# Shaping a helical minibinder against DsrE

The site on the sulfur reduction protein DsrE from Pseudomonadota poses a mixed chemical problem. A helix offers nonpolar surface and exposed backbone, while the loops and strands around it carry charges of both signs. A binder has to cover the first without stranding polar groups or bringing like charges together.

Target sequence: MKTVLSLAAASLAFASPSAVLAQEEEMEEVVVTSDMEFPDDAVWMHSFDAYESEAGKPNGAFRRALSFIRAMEAEGVDPERVKVAIVVHGPAVFDVVNDARYGEKYEGETNQAYNNIAQLIGYGAEIWVCGVAAKYHGVGNAHLLDGVRMAPSGTVAHAELQRRGFGLNAY

Starting binder, 78 residues: MDEYLEELKKLAEKMKELIKLMKEGGPSEEGKEKLRKYYRKMRKITRKFLDENKDDDEALKELMKLASELNELYEEYK

In silico complex, binder last:
Amino acid sequence: MKTVLSLAAASLAFASPSAVLAQEEEMEEVVVTSDMEFPDDAVWMHSFDAYESEAGKPNGAFRRALSFIRAMEAEGVDPERVKVAIVVHGPAVFDVVNDARYGEKYEGETNQAYNNIAQLIGYGAEIWVCGVAAKYHGVGNAHLLDGVRMAPSGTVAHAELQRRGFGLNAY
Amino acid sequence: MDEYLEELKKLAEKMKELIKLMKEGGPSEEGKEKLRKYYRKMRKITRKFLDENKDDDEALKELMKLASELNELYEEYK
């Protein structure tokens, strides 16, 4: 069918539509653009809550926090005006420990949230662990990944973040 | 070692030296503005590093140690 355009096979030189094309078809043509404006003087301070954990899986709250950072950047928001924090409690305390401690809890597994946490720390995010949940689960300060910090409790961490101007992003 | 990671280490040394000078001689608006510029550049290089190295566990561990230290220092002296 695409006999003529397959001269790409013969000669060429086309933008990659094409390939393949066929195509390619039918989910294309949906255009999504944002109508939101981002004032140059706005500072976006958002916290996320990480409660759930699934053995051997990445943590959804860390992925959502990274998605927020990347979406703001794609809109051209200055990275210094985007501040992110995550409060970790409940079973999610295991998603922020080294592989040795993770494997004690989830035999045969390594911490699959590590990559997202490394990216978040690299972007300057704050990650606070509920000390009450940590104590309950036998997670001490020495088990935490670099850059992850212990708070007295998850509620204290959220309150301190809110005092500093962080808004909880419930998503 | 990725060249971006070496570039980050060089920036980290510049930030630490600037912070040391501000501790010894007192902060100045010029010093704080320079610190902000280094930190912004560090954040841009970090993105490029992560785009190339997100599957390299040893590189990520090194980034994590470096970034966590610098984030704390920057918070203290910005």

All structures and effects on binding here come from computation rather than measurement, and they may be mistaken. Each candidate is built on the running best and compared with it.

## Around the target helix

The first candidate carries R47Q. Arg47, on binder helix 2, forms a salt bridge with target Glu73 and rests against target Tyr123. Predicted binding is essentially unchanged, so the starting design stays the running best. Gln47 leaves Tyr123 but hydrogen-bonds to Glu73, which suggests that a neutral donor can stand in for the charge.

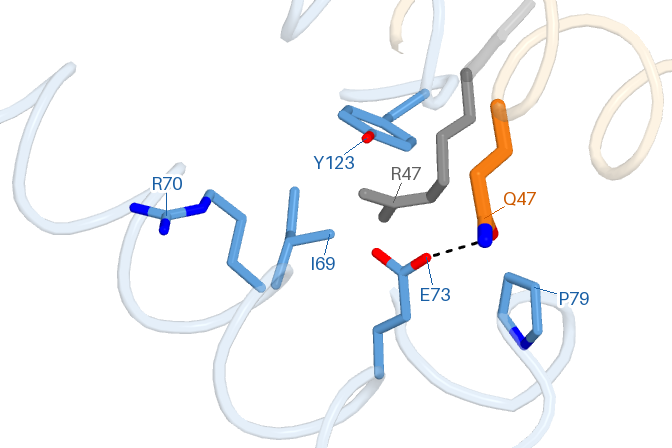
R47Q near target Arg70, Glu73 and Tyr123, with the old side chain in gray, the new one in orange and target residues in blue. The close-ups each come from a single predicted structure, whose polar contacts are dashed; some don't hold up in repeat predictions, and the text doesn't count them.

Next come I45L and A67T. Binder Ile45 has no lasting target contact, while Ala67, on helix 3, lies against target Ile121. The pair is predicted to diminish binding and is dropped. Leu45 still touches nothing, Thr67 meets target Gly122 instead, and binder Met64 loses target Leu145. A branched side chain may crowd position 67, though the two substitutions cannot be separated.

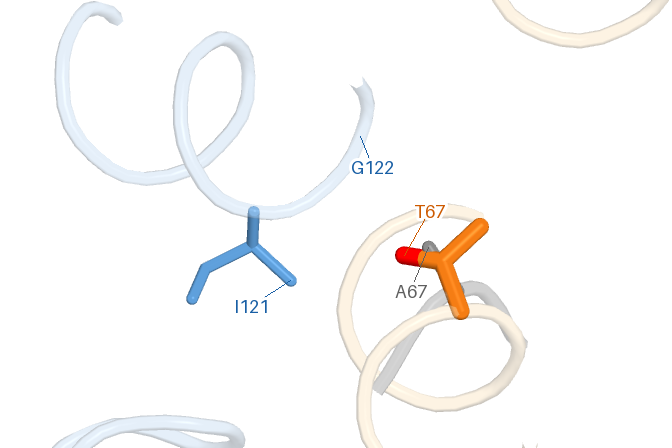
A67T beside target Ile121 and Gly122.

E75F replaces a helix 3 glutamate that sits near the like charge of target Glu126. The prediction hardly moves, and the substitution is not kept. Phe75 only grazes target Arg149, and binder Met64 again loses Leu145, perhaps offsetting any relief from repulsion.

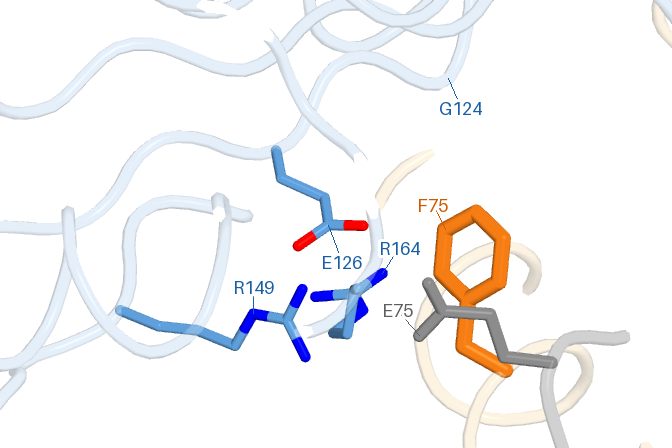
E75F among target Glu126, Arg149 and Arg164.

Binder Leu50 rests against target Gln119 and Tyr123, and the next candidate makes it L50F. Modelled binding holds level, leaving the running best in place. The ring covers target Ala118 and Gln119, binder Thr46 picks up Tyr123, and binder Lys54 loses its backbone hydrogen bond to target Asn115. This looks like an even trade.

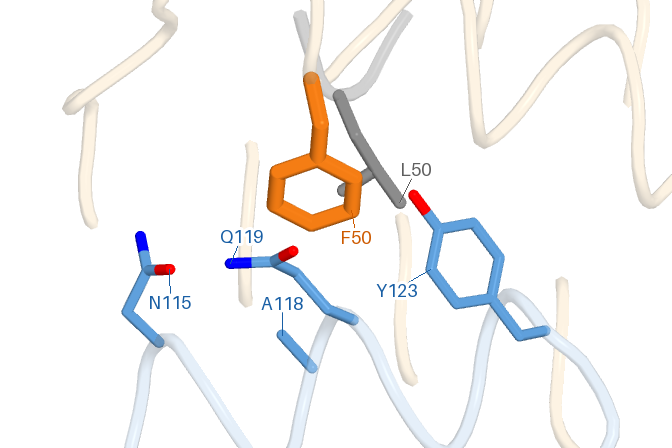
L50F with target Ala118, Gln119 and Tyr123.

R43E and K61L arrive together. Binder Arg43 lies against target Tyr123 and hydrogen-bonds to its backbone, while binder Lys61 touches target Tyr114 and bonds to it through its own backbone. This candidate is predicted to diminish binding sharply and is discarded. It yields no reliable bound arrangement, so contacts cannot explain the loss. A new carboxylate near target Glu80 could be repelled, but either substitution may be responsible.

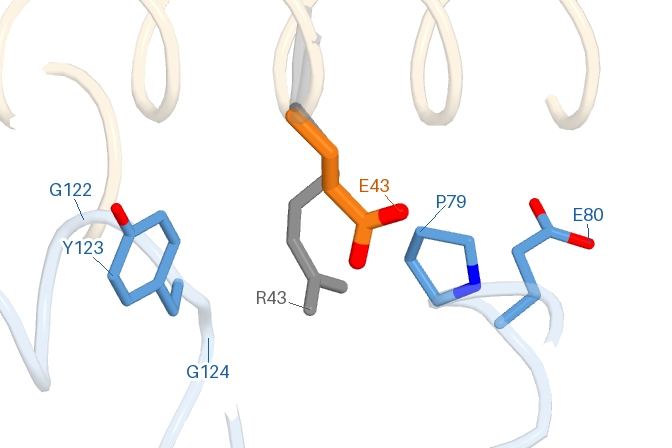
R43E, laid onto the earlier design's pose, near target Pro79, Glu80 and Tyr123.

## The end of the target helix

M42R alters a binder methionine with no persistent target contact. It is predicted to boost binding and becomes the running best. Arg42 hydrogen-bonds to the backbone of target Gly122. Carbonyls at a helix end lack their usual partners, so a long, positive donor plausibly suits this spot. Elsewhere, binder Arg36 gains a salt bridge to target Asp78, while the Arg40 bridge to target Glu80 and the Arg43 bond to target Tyr123 disappear.

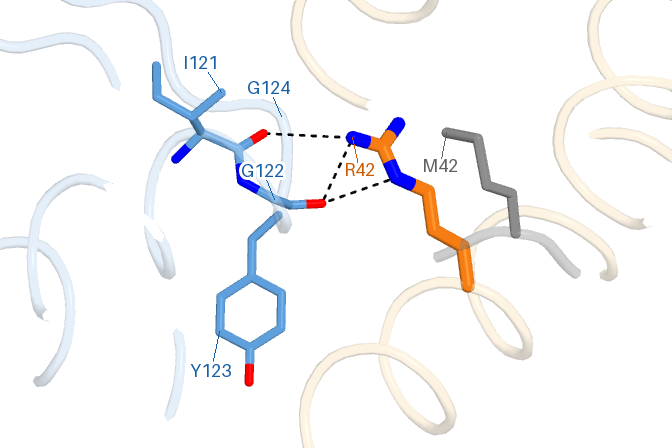
M42R beside target Ile121, Gly122 and Tyr123.

Binder Thr46 now sits against target Gly122 and Tyr123. T46S, which removes its methyl group, is predicted to diminish binding and is not adopted. Ser46 scarcely reaches Gly122, and binder Arg36 leaves target Asp78. The methyl probably fills space over the glycine.

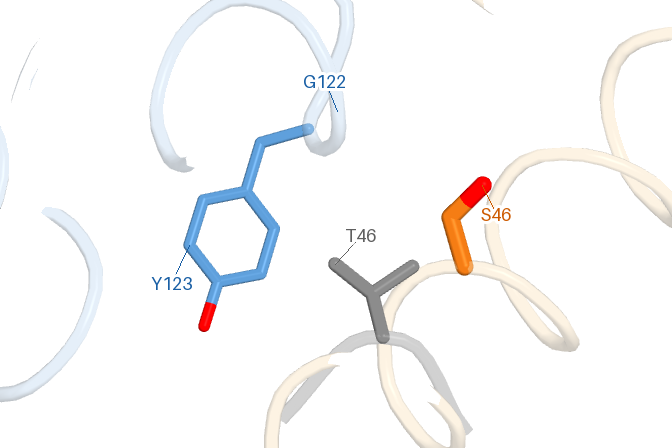
T46S facing target Gly122 and Tyr123.

T46Q puts a longer side chain in place of the same threonine on Gly122 and Tyr123. Here the computed result is much diminished binding, and Thr46 stays. Gln46 hydrogen-bonds to the Gly122 backbone, but gives up Tyr123, and the Arg36 bridge breaks again. Together, the two variants suggest a snug space where fit matters more than an added hydrogen bond.

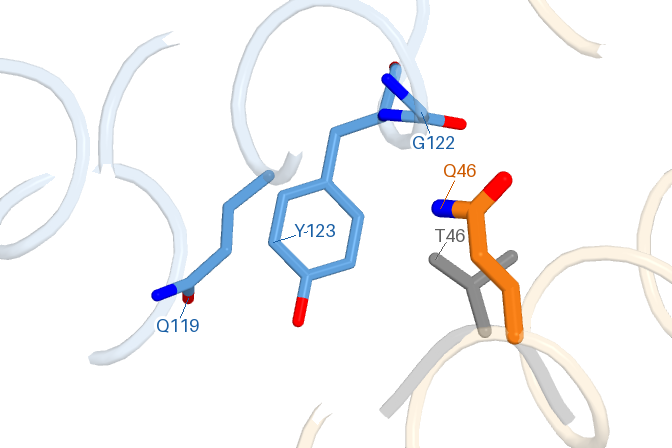
T46Q with target Gln119, Gly122 and Tyr123.

## Along binder helices 2 and 3

Binder Leu60, which touches target Tyr114 in the running best, becomes its isomer in L60I. Binding is expected to diminish, so leucine is retained. Ile60 still touches Tyr114, while binder Arg40 replaces Arg36 at target Asp78. The contacts offer no clear explanation, though branching next to the backbone may suit this helix less well.

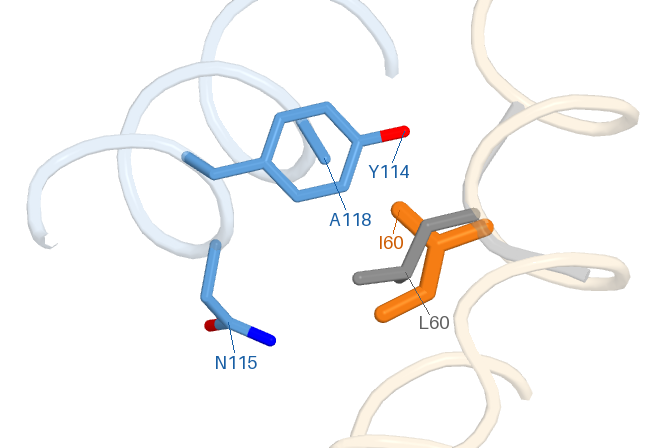
L60I near target Tyr114, Asn115 and Ala118.

R42A and D55T remove the binder's Arg42 bond to the target Gly122 backbone and alter Asp55, a binder loop residue without steady contacts. A large drop in binding is predicted, and neither is carried forward. Ala42 loses touch with the target, and Thr55 merely brushes target Asn115. Losing the arginine is the likelier cause, given the result of M42R, but Thr55 may contribute.

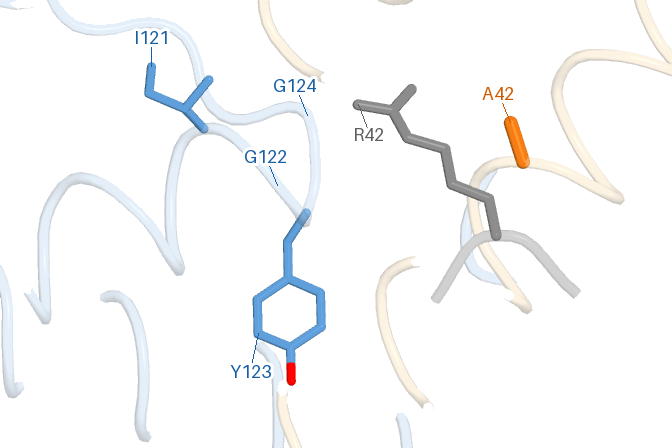
R42A beside target Ile121, Gly122 and Tyr123.

The next candidate combines R43I and E75W. Binder Arg43 currently leans on target Tyr123, and binder Glu75 bridges to target Arg149 while pressing against the like-charged Glu126. Together they are predicted to boost binding, making this the running best. Ile43 contacts target Pro79 and Tyr123, and Trp75 lies over target Ala125 and Glu126. Added nonpolar cover and less repulsion are plausible reasons, though neither substitution can claim the credit alone. The Arg36 bridge is lost here too, so it seems dispensable.

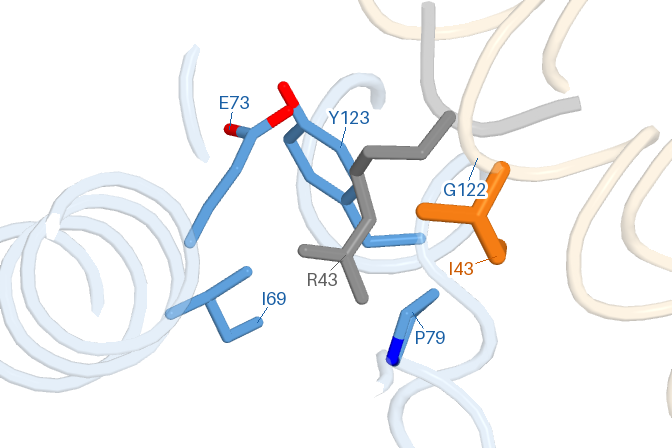
R43I between target Pro79 and Tyr123.

## Binder helix 1

K10E reverses the charge of a binder lysine that has no regular contact with DsrE. The predicted effect is negligible, and Lys10 remains. Glu10 is equally out of reach, which probably explains the indifference, although binder Arg47 loses some contact with target Glu73.

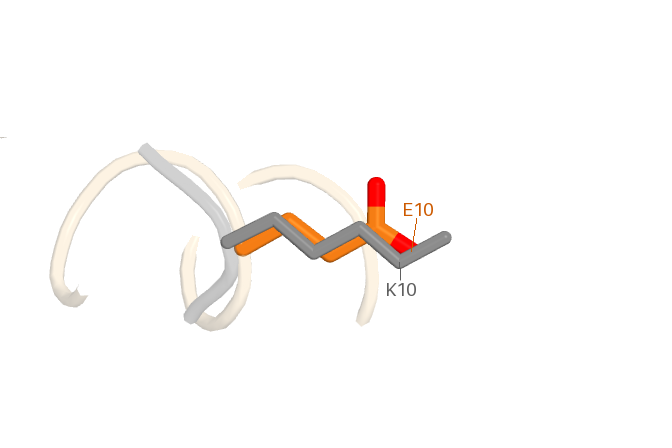
K10E, with no target residue close enough to be drawn.

## The centre and rim of the interface

Binder Leu63 lies against target Gly122, and L63T makes it shorter and more polar. This is predicted to diminish binding greatly, so the running best stands. Thr63 has no stable target contact, and binder Tyr39 and Thr46 both lose contacts with target Tyr123. Glycine has no side chain to offer, so the binder likely has to supply the nonpolar bulk.

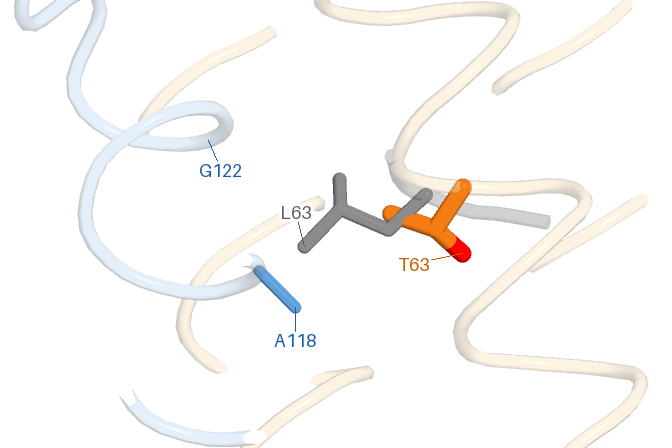
L63T facing target Ala118 and Gly122.

R40K is paired with a repeat of L50F. Binder Arg40 bridges to target Asp78 and touches Pro79, while binder Leu50 covers target Gln119 and Tyr123. Predicted binding stays about the same, and neither substitution is kept. Lys40 preserves the bridge and the proline contact, suggesting that either cation serves. Phe50 again shifts toward target Ala118, while binder Leu63 loses Gly122.

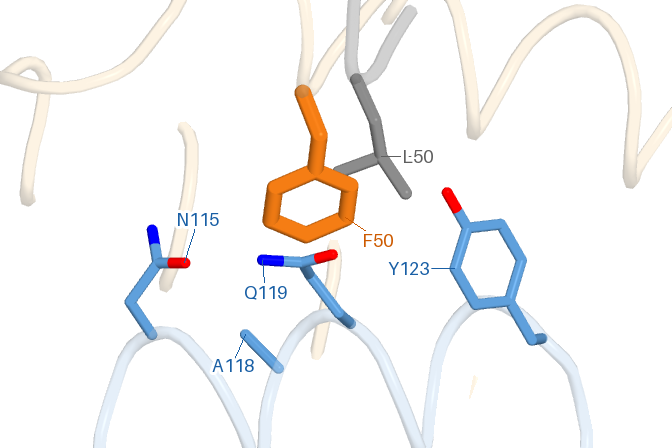
L50F near target Asn115, Ala118, Gln119 and Tyr123.

W75F shrinks the binder ring that covers target Ala125 and Glu126. No real change in binding is computed, so tryptophan stays. Phe75 contacts target Glu126, Arg149 and Arg164, and this edge apparently accepts either aromatic.

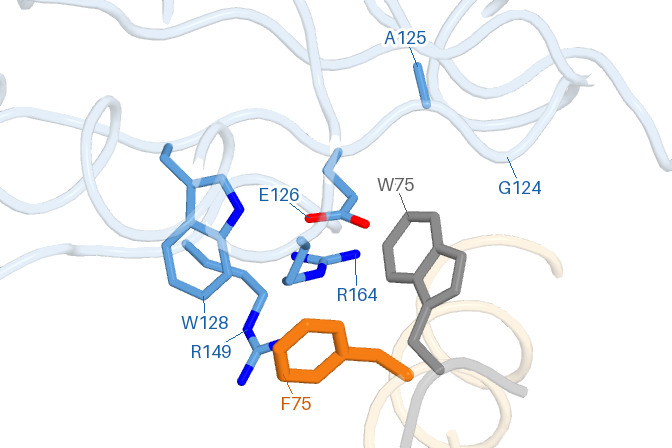
W75F among target Ala125, Glu126, Arg149 and Arg164.

K41E reverses a charge on binder helix 2, at a lysine with no sustained target contact. It leaves predicted binding where it was and is set aside. Glu41 also makes no contact, so this position probably faces away from DsrE despite adjoining Arg42.

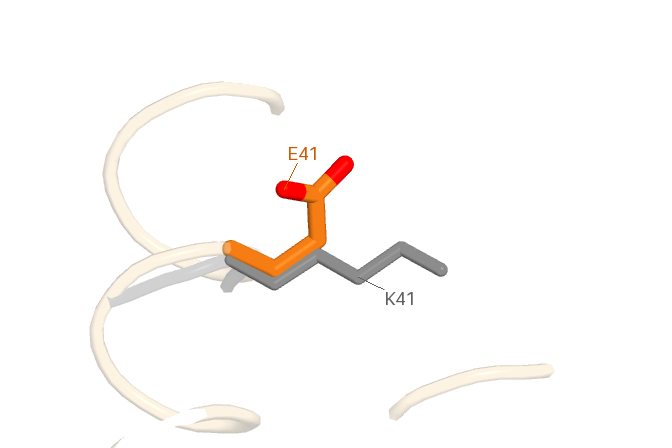
K41E, with no target residue near enough to be shown.

K54P and S68A change binder Lys54, whose backbone hydrogen-bonds to target Asn115, and binder Ser68, which touches target Asp146. The pair is predicted to be neutral and is not taken up. Both contacts survive, suggesting that neither depends on the original side chain.

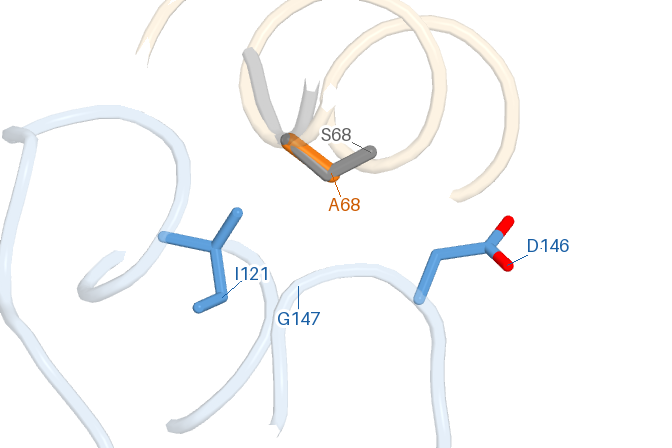
S68A with target Ile121, Asp146 and Gly147.

## What DsrE asks of a binder

The overall best carries M42R, R43I and E75W, and is predicted to bind far better than the starting design, with a confidently modelled interface.

Final binder: MDEYLEELKKLAEKMKELIKLMKEGGPSEEGKEKLRKYYRKRIKITRKFLDENKDDDEALKELMKLASELNELYWEYK

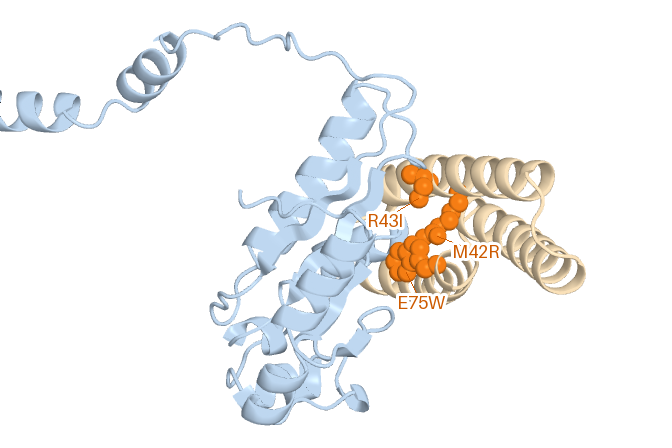
The final complex, with the target in pale blue, the binder in pale orange and side chains that differ from the start as orange spheres.

The predictions favor close cover of the target helix from Tyr114 to Tyr123, especially around Gly122. On the binder, that means a compact threonine at 46, leucines at 60 and 63, and probably a small residue at 67. Binder Met64 spans target Tyr114, Ile117, Ala118, Ile121 and Leu145, though it is never varied. At the helix end, the models prefer a long donor, binder Arg42, reaching the backbone of target Ile121 and Gly122.

The rim appears more forgiving. The predictions favor isoleucine at binder position 43 together with an aromatic at 75, and accept arginine or lysine at 40, arginine or glutamine at 47, and leucine or phenylalanine at 50. They argue against shrinking or lengthening Thr46, swapping Leu60 for isoleucine and making position 63 small and polar. Less certainly, because these changes come in pairs, they also disfavor removing Arg42, an acid at 43 and threonine at 67.